Interface mutations in a minibinder against NrdH-redoxin

This site on NrdH-redoxin from Planctomycetota asks a binder to cover nonpolar surface without leaving nearby charges and backbone groups unpaired. Arginines and lysines line a strand and a helix, interspersed with leucines and isoleucines, and a cysteine-bearing loop lies alongside. All structures and changes in binding described here are computed by a model that evaluates predicted interfaces, and none is measured.

Target sequence: MRPALQTTLEQPTGKTNPKTESRQRPMNVILYTRRGCHLCDEAYQTLLQHGLQPTLIDIDNQNGDDSDLKQKYDCCVPVVEIDGKIRFRGKVEPILLSRLLRA

Starting binder sequence: SFFYFFLDGLNRSDWKKILQQLQRNMKENTDWIDKQIKRGKLSKKRIEEVRKEIKEFQKLYQESIEEIREALREEAA

Predicted complex (target, then binder):
């Protein structure tokens, strides 16, 4: 009988964000990629679809230091690094990405 | 616990399908990475680093899977 008033998510009242973000949170997204990599293309599109602007690093075309990136990532790209931490290797799962961005 | 999922309004059947897809994708991605490690000429140190990374993304999968499972258990109660 009692209409339950919404048990809404408690948010700090000090935030001034509108209901929907008009700007992305500041995140440093790096996508390590190589040419001809379908999983890399899919990862890129997933990142764009979530409003991110990844910095693309082609592991094969780095001057002077490409051996380090090739050794680190040659076994399997794509690799997605967010704020200095590797979050995905291979498939970038859209639901997991969404969960990560809301945290 | 569902505040981290964007698809409010999905029914229980839809969430079960998403759960199955996440479990499948986690296994397939892990298997894919393991195959690349075996084909590559990585040092023992690099292999250990990649396996630590595998554990990190598996943790992301497992946390999301567990949130869905918990929500499905609460709804069935």
């Amino acid at each position: 009988m009692r209409p339950a008033l919404q048990t809404t998510l408690e948010q700090p009242t000090g935030k001034t964000n509108p209901k929907t973000e008009s700007r992305q949170r500041p995140m440093n997204v790096i996508l390590y990629t190589r040419r001809g990599c379908h999983l890399c293309d899919e990862a890129y599109q997933t990142l764009l679809q979530h409003g991110l602007q990844p910095t693309l690093i082609d592991i094969d075309n780095q001057n002077g230091d490409d051996s380090d990136l090739k050794q680190k990532y040659d076994c399997c790209v794509p690799v997605v690094e967010i704020d200095g931490k590797i979050r995905f290797r291979g498939k970038v799962e859209p639901i997991l990405l969404s969960r990560l961005l809301r945290a | 616990s569902f505040f981290y999922f964007f698809l409010d309004g999905l029914n229980r059947s839809d969430w079960k399908k998403i759960l199955q897809q996440l479990q499948r994708n986690m296994k397939e991605n892990t298997d894919w990475i393991d195959k690349q490690i075996k084909r590559g000429k990585l040092s023992k140190k690099r292999i250990e680093e990649v396996r630590k990374e595998i554990k990190e993304f598996q943790k992301l999968y497992q946390e999301s899977i567990e949130e869905i499972r918990e929500a499905l258990r609460e709804e069935a109660a």

The 77-residue binder engages mainly through helices 2 and 3. Helix 2 meets the target loops around C76 and G90, while helix 3 runs from target K72 past R89 to R99. Each variant carries mutations in the binder and is compared with the parent, the best design up to that point.

(1) F6I/N29H scores far below the parent. In the parent, binder F6 in helix 1 rests against target S98 and R102, and binder N29 in helix 2 hydrogen-bonds to the backbone of target R89 and K91. The variant cannot be placed reliably on the target. A histidine ring may be unable to reproduce the amide's bonding geometry, but this pair does not separate the two mutations.

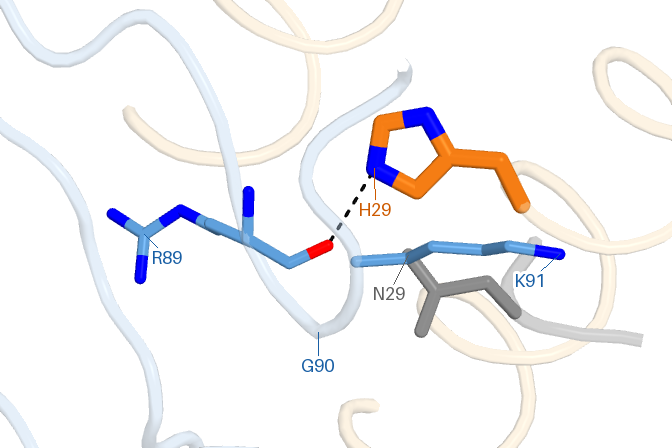
N29H beside target R89, G90 and K91, with the old side chain gray, the new one orange and target residues blue. In every panel, a dashed line is a polar contact in that particular model; the text follows the consensus of the predictions, so the two can differ.

(2) F3Y/R46I scores about level with the parent. Binder F3 in helix 1 only grazes target R102, and the tyrosine finds no lasting partner. In helix 3, isoleucine gives up the hydrogen bond from binder R46 to the target K72 backbone but lies against target Q71 and K72. It also removes a positive charge near target R89, so the gains and losses may cancel.

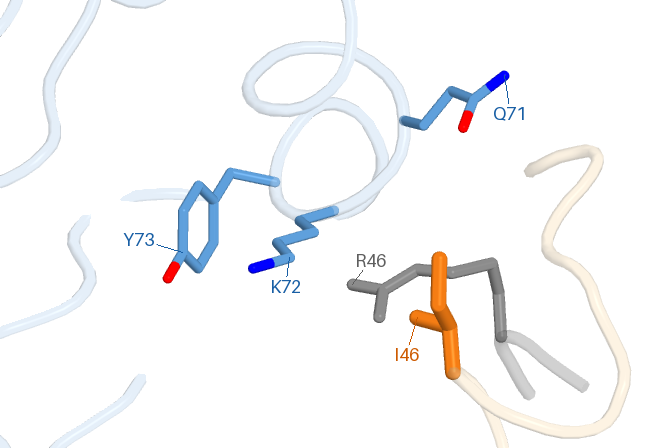
R46I with target Q71, K72 and Y73.

(3) E53M is predicted to bind far worse. Binder E53 in helix 3 contacts target I86 and forms a salt bridge with target R89, whereas the methionine variant has no dependable binding mode. Methionine offers nonpolar surface but no charge to pair with arginine, which suggests that this position needs its carboxylate.

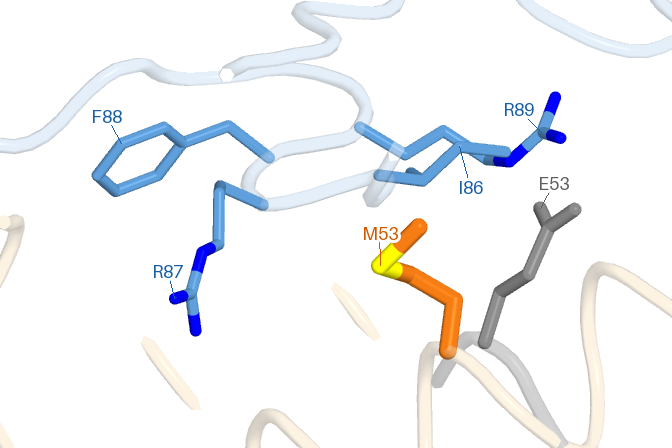
E53M laid onto the parent's pose, with target I86, R87, F88 and R89.

(4) F3T/I33A is greatly inferior by the score. Binder F3 is marginal to the parent's interface, while binder I33 in helix 2 leans on target R89. Alanine would cover less of that arginine, a plausible cost. However, the variant's placement is uncertain, and an effect of threonine on helix 1 cannot be excluded.

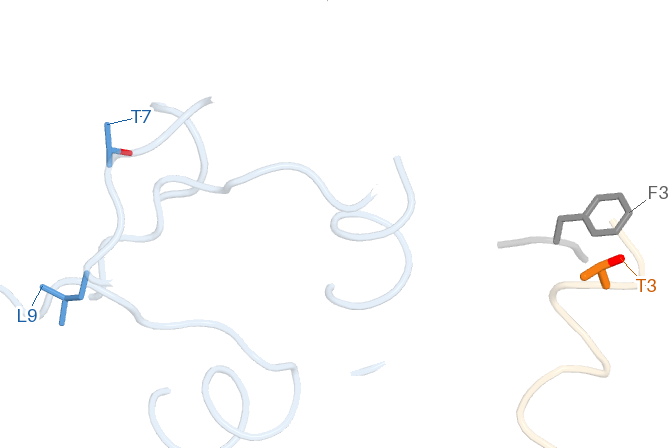
F3T with target T7 and L9.

(5) With N29G, the design scores far below the parent. Glycine removes the amide that bonds to the backbone of target R89 and K91, and no well-defined complex emerges. This single mutation shows that the prediction depends on binder N29, probably through those hydrogen bonds, although glycine may also loosen helix 2.

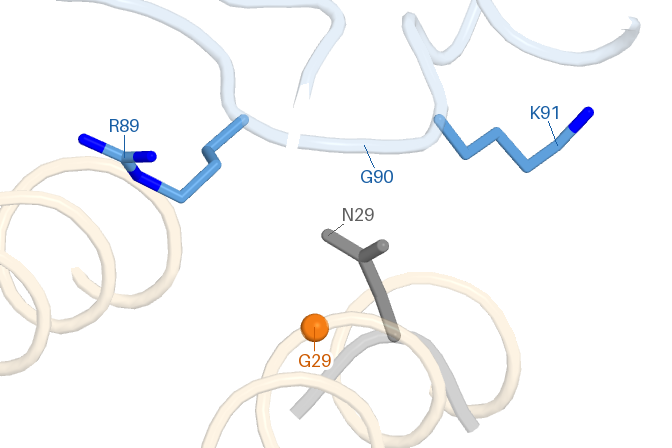
N29G laid onto the parent's pose, with target R89, G90 and K91.

(6) The F3Y/I33L variant is predicted to bind much worse. Its position on the target is too uncertain to show what replaces the contact between binder I33 and target R89. Because F3Y is tolerated in variant 2, suspicion falls on leucine's different branching in this parent, or on the combination, but neither mutation is tested alone.

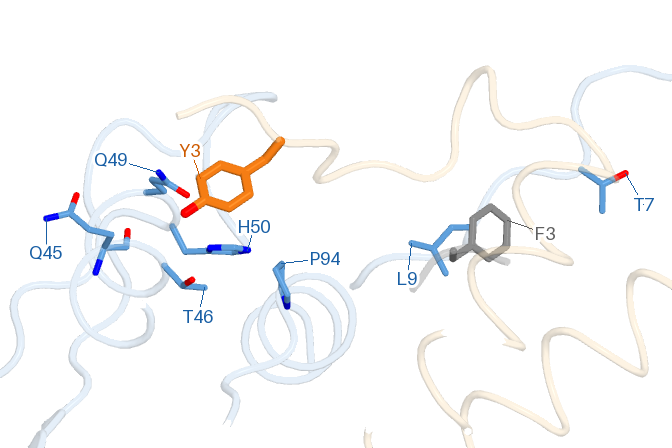
F3Y laid onto the parent's pose, with target residues including T7, L9, H50 and P94.

(7) I33N leaves the score essentially unchanged. Asparagine exchanges isoleucine's packing against target R89 for a hydrogen bond to that residue's backbone. Elsewhere, binder Y4 reaches target R102 and binder W32 reaches target V77, while binder N29 loses its bond to the target K91 backbone. A polar contact can apparently stand in for a nonpolar one here, without net benefit.

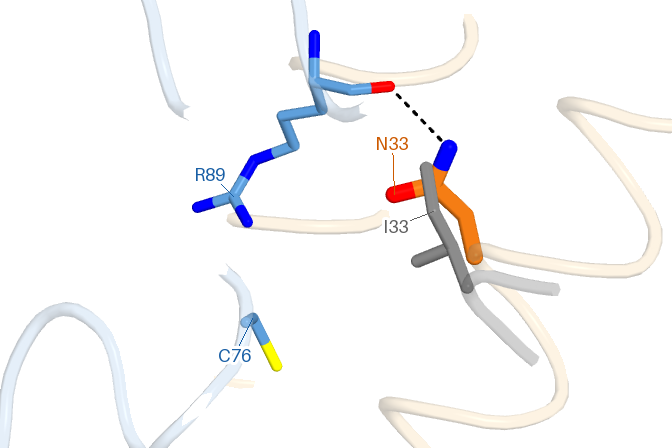
I33N with target C76 and R89.

(8) N29D/F57M is far inferior to the parent by the score. Binder F57 in helix 3 only brushes target R87 and R89 in the parent, and the variant yields no trustworthy arrangement. Aspartate resembles asparagine in shape, but its charged side chain cannot donate a hydrogen bond to a backbone carbonyl. That fits the sensitivity of binder position 29, though F57M may contribute.

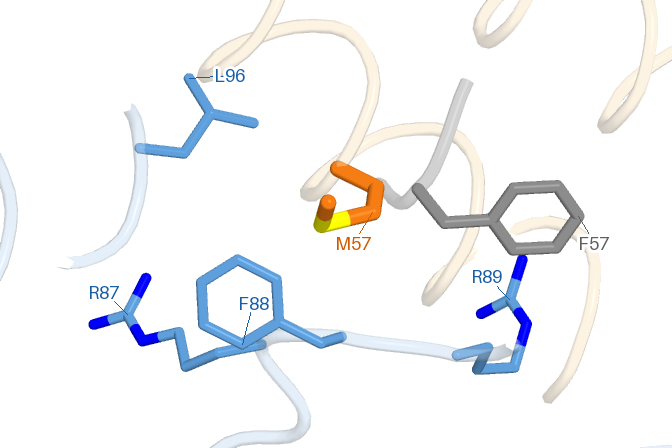
F57M with target R87, F88, R89 and L96.

(9) F6I/E67D is predicted to bind about as well as the parent. Where binder F6 lies against target S98 and R102, the smaller isoleucine keeps only a faint contact with S98. In helix 3, binder D67 preserves the salt bridge that glutamate makes with target R99. The mutations could each be neutral or could offset one another.

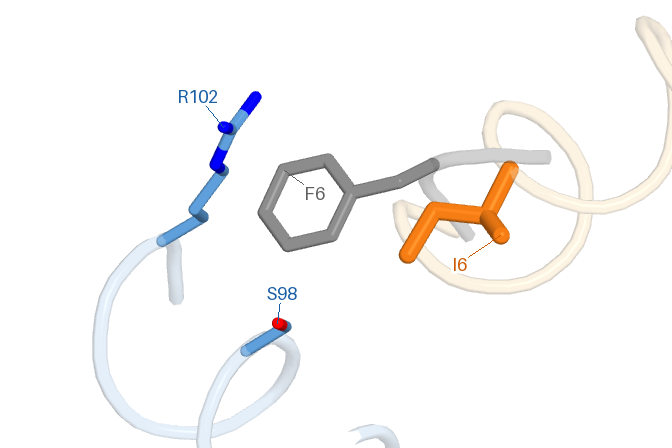
F6I with target S98 and R102.

(10) E67D alone scores above the parent and is carried forward. The salt bridge to target R99 persists, and binder Q36 gains a contact with target C75. The shorter acid may hold the arginine with less loss of side-chain freedom, although the contacts do not clearly explain the gain. Comparison with variant 9 suggests that F6I carries a cost that masks this benefit.

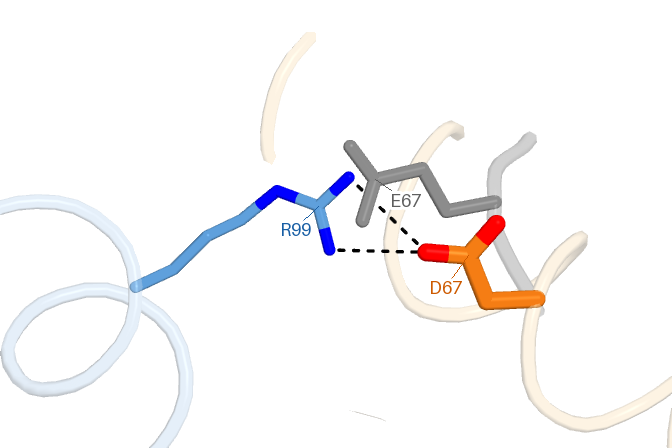
E67D with target R99.

(11) Q36K/E53D, added to E67D, is predicted to bind better and becomes the parent. In helix 2, binder Q36 touches target C75 and C76, whereas lysine retains only C75. Binder D53 keeps both the contact with target I86 and the salt bridge with target R89. The binder shifts, bringing its I33, L60 and E63 against target C76, F88 and R99, respectively, while its W32 leaves target L39. Binder R46 loses its bond to the target K72 backbone but also escapes the like charge of target R89. The gain may come from this reseating and cannot be assigned to either mutation.

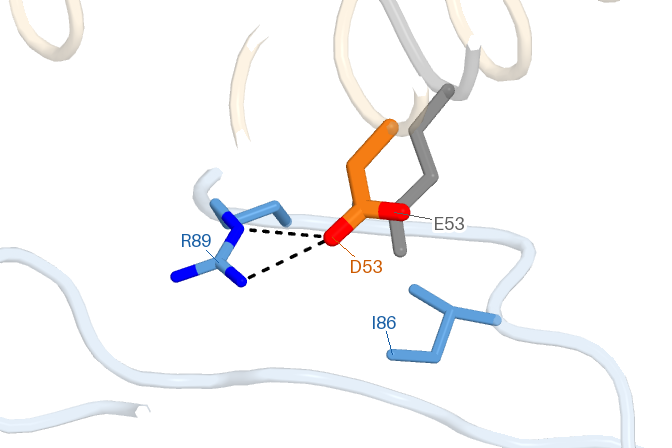
E53D with target I86 and R89.

(12) Q21M/E56D scores on a par with the new parent. Binder Q21 in helix 2 has no stable target contact, and methionine only skims target E93 and I95. Binder E56 in helix 3 lies along target K85 and R87 and forms salt bridges with both, but aspartate keeps only the bridge to K85. The binder also moves, returning its W32 to target L39 and bringing its K52 near the like charge of target K85. These changes appear to balance.

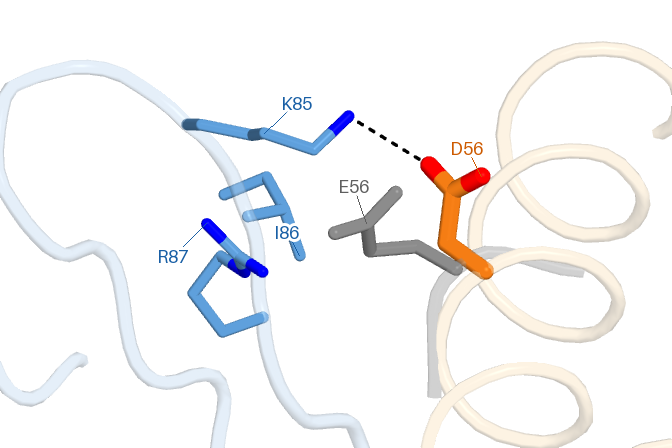
E56D with target K85, I86 and R87.

(13) R46I on its own is neither superior nor inferior by the score. In this parent, binder R46 forms a salt bridge with target D68 and rests on target K72, whereas isoleucine makes only glancing contact with target Q71 and K72. As the complex adjusts, binder F57 gains target R87 and binder L60 loses target F88, among other exchanges. As in variant 2, the arginine seems dispensable.

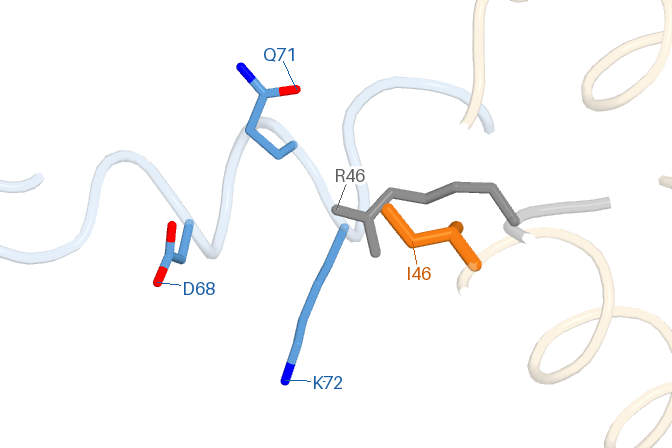
R46I with target D68, Q71 and K72.

(14) For E56D alone, predicted binding is about the same. The shorter side chain loses the salt bridges to target K85 and R87 and is left just within reach of K85, while a shift brings binder L60 against target R99. These ion pairs may contribute little, or the new packing may compensate for them.

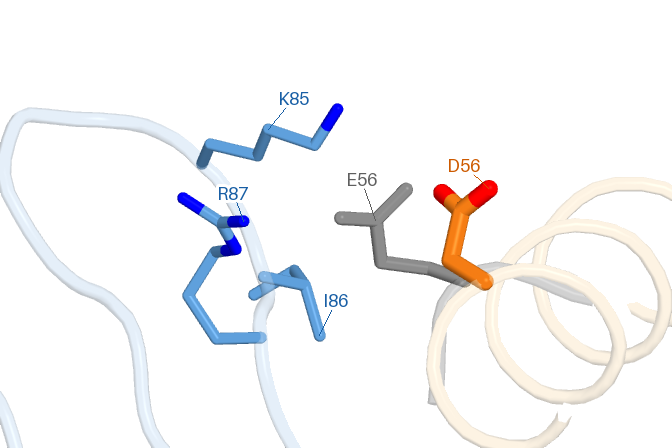
E56D beside target K85, I86 and R87.

(15) F3Y/I33L, now made in the current parent, scores about level with it. Binder F3 has no persistent contact, but tyrosine lies against target I95 and R99 and hydrogen-bonds to R99. Binder L33 keeps isoleucine's contacts with target C76 and R89. The accompanying shift adds some packing but removes that of binder D53, L60 and E63 against target I86, F88 and R99, respectively, perhaps cancelling any gain. The contrast with variant 6 shows that the same mutations can fare very differently in another parent.

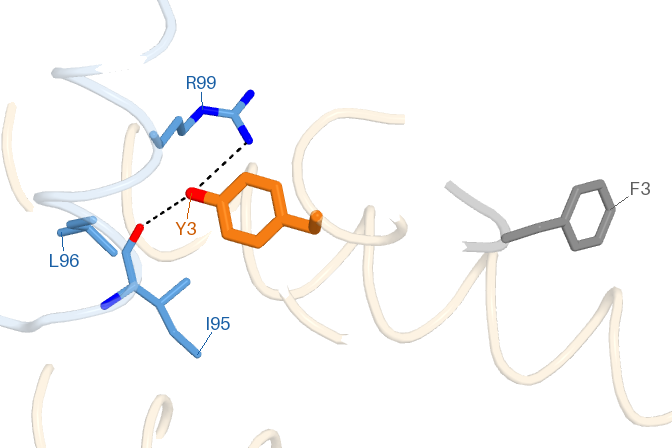
F3Y with target I95, L96 and R99, the parent laid onto the variant's pose.

(16) F3Y/N29H scores far below the parent. Neither residue at binder position 3 holds a contact. Binder H29 still bonds to the target R89 backbone, but it loses asparagine's bond to target K91 and its close fit against target G90 and K91. The binder shifts, and its N25, I33 and D53 lose packing against target K91, R89 and I86, respectively. Together with variants 1, 5 and 8, this points to position 29 as the likely cause, with a ring fitting poorly against the target loop.

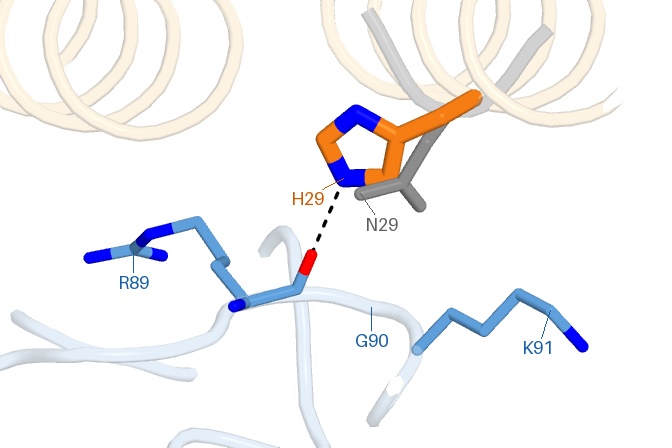
N29H with target R89, G90 and K91.

The best design overall is variant 11, which carries Q36K/E53D/E67D and is predicted to bind far better than the starting binder, with a confidently modelled interface.

Final binder sequence: SFFYFFLDGLNRSDWKKILQQLQRNMKENTDWIDKKIKRGKLSKKRIEEVRKDIKEFQKLYQESIEDIREALREEAA

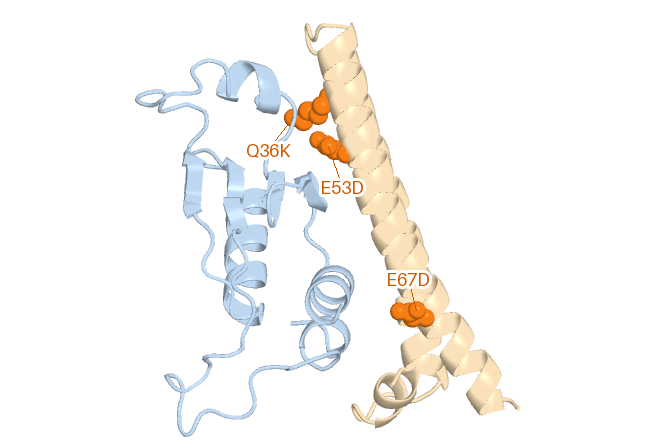
The final complex, with the target pale blue, the binder pale orange and the side chains of Q36K, E53D and E67D as orange spheres.

The predictions favor a binder that meets the target segment from R89 to K91 with a small amide and an acid. Binder N29 supplies the backbone hydrogen bonds, and every variant that replaces it, whether with glycine, histidine or aspartate, scores far lower. Binder position 53 favors a carboxylate facing target R89: glutamate and aspartate both serve, and methionine is to be avoided. At binder position 67, aspartate is preferred to glutamate opposite target R99, while the benefit of K36 and D53 is established only as a pair.

Around these positions, the modelled interface sets binder W32, I33, K36 and L42 against the target C75/C76 loop and binder L60 against target F88 and L96. Binder N25 and Y61 hydrogen-bond to target E93, and binder E63 pairs with target R99, though most of these supporting residues are untested. The predictions also favor keeping binder F6 and a side chain at position 33 that engages target R89, with caution over alanine and, depending on the parent, leucine. Binder positions 46 and 56 tolerate the loss of their salt bridges, so an ion pair's predicted value on this target depends on where it sits.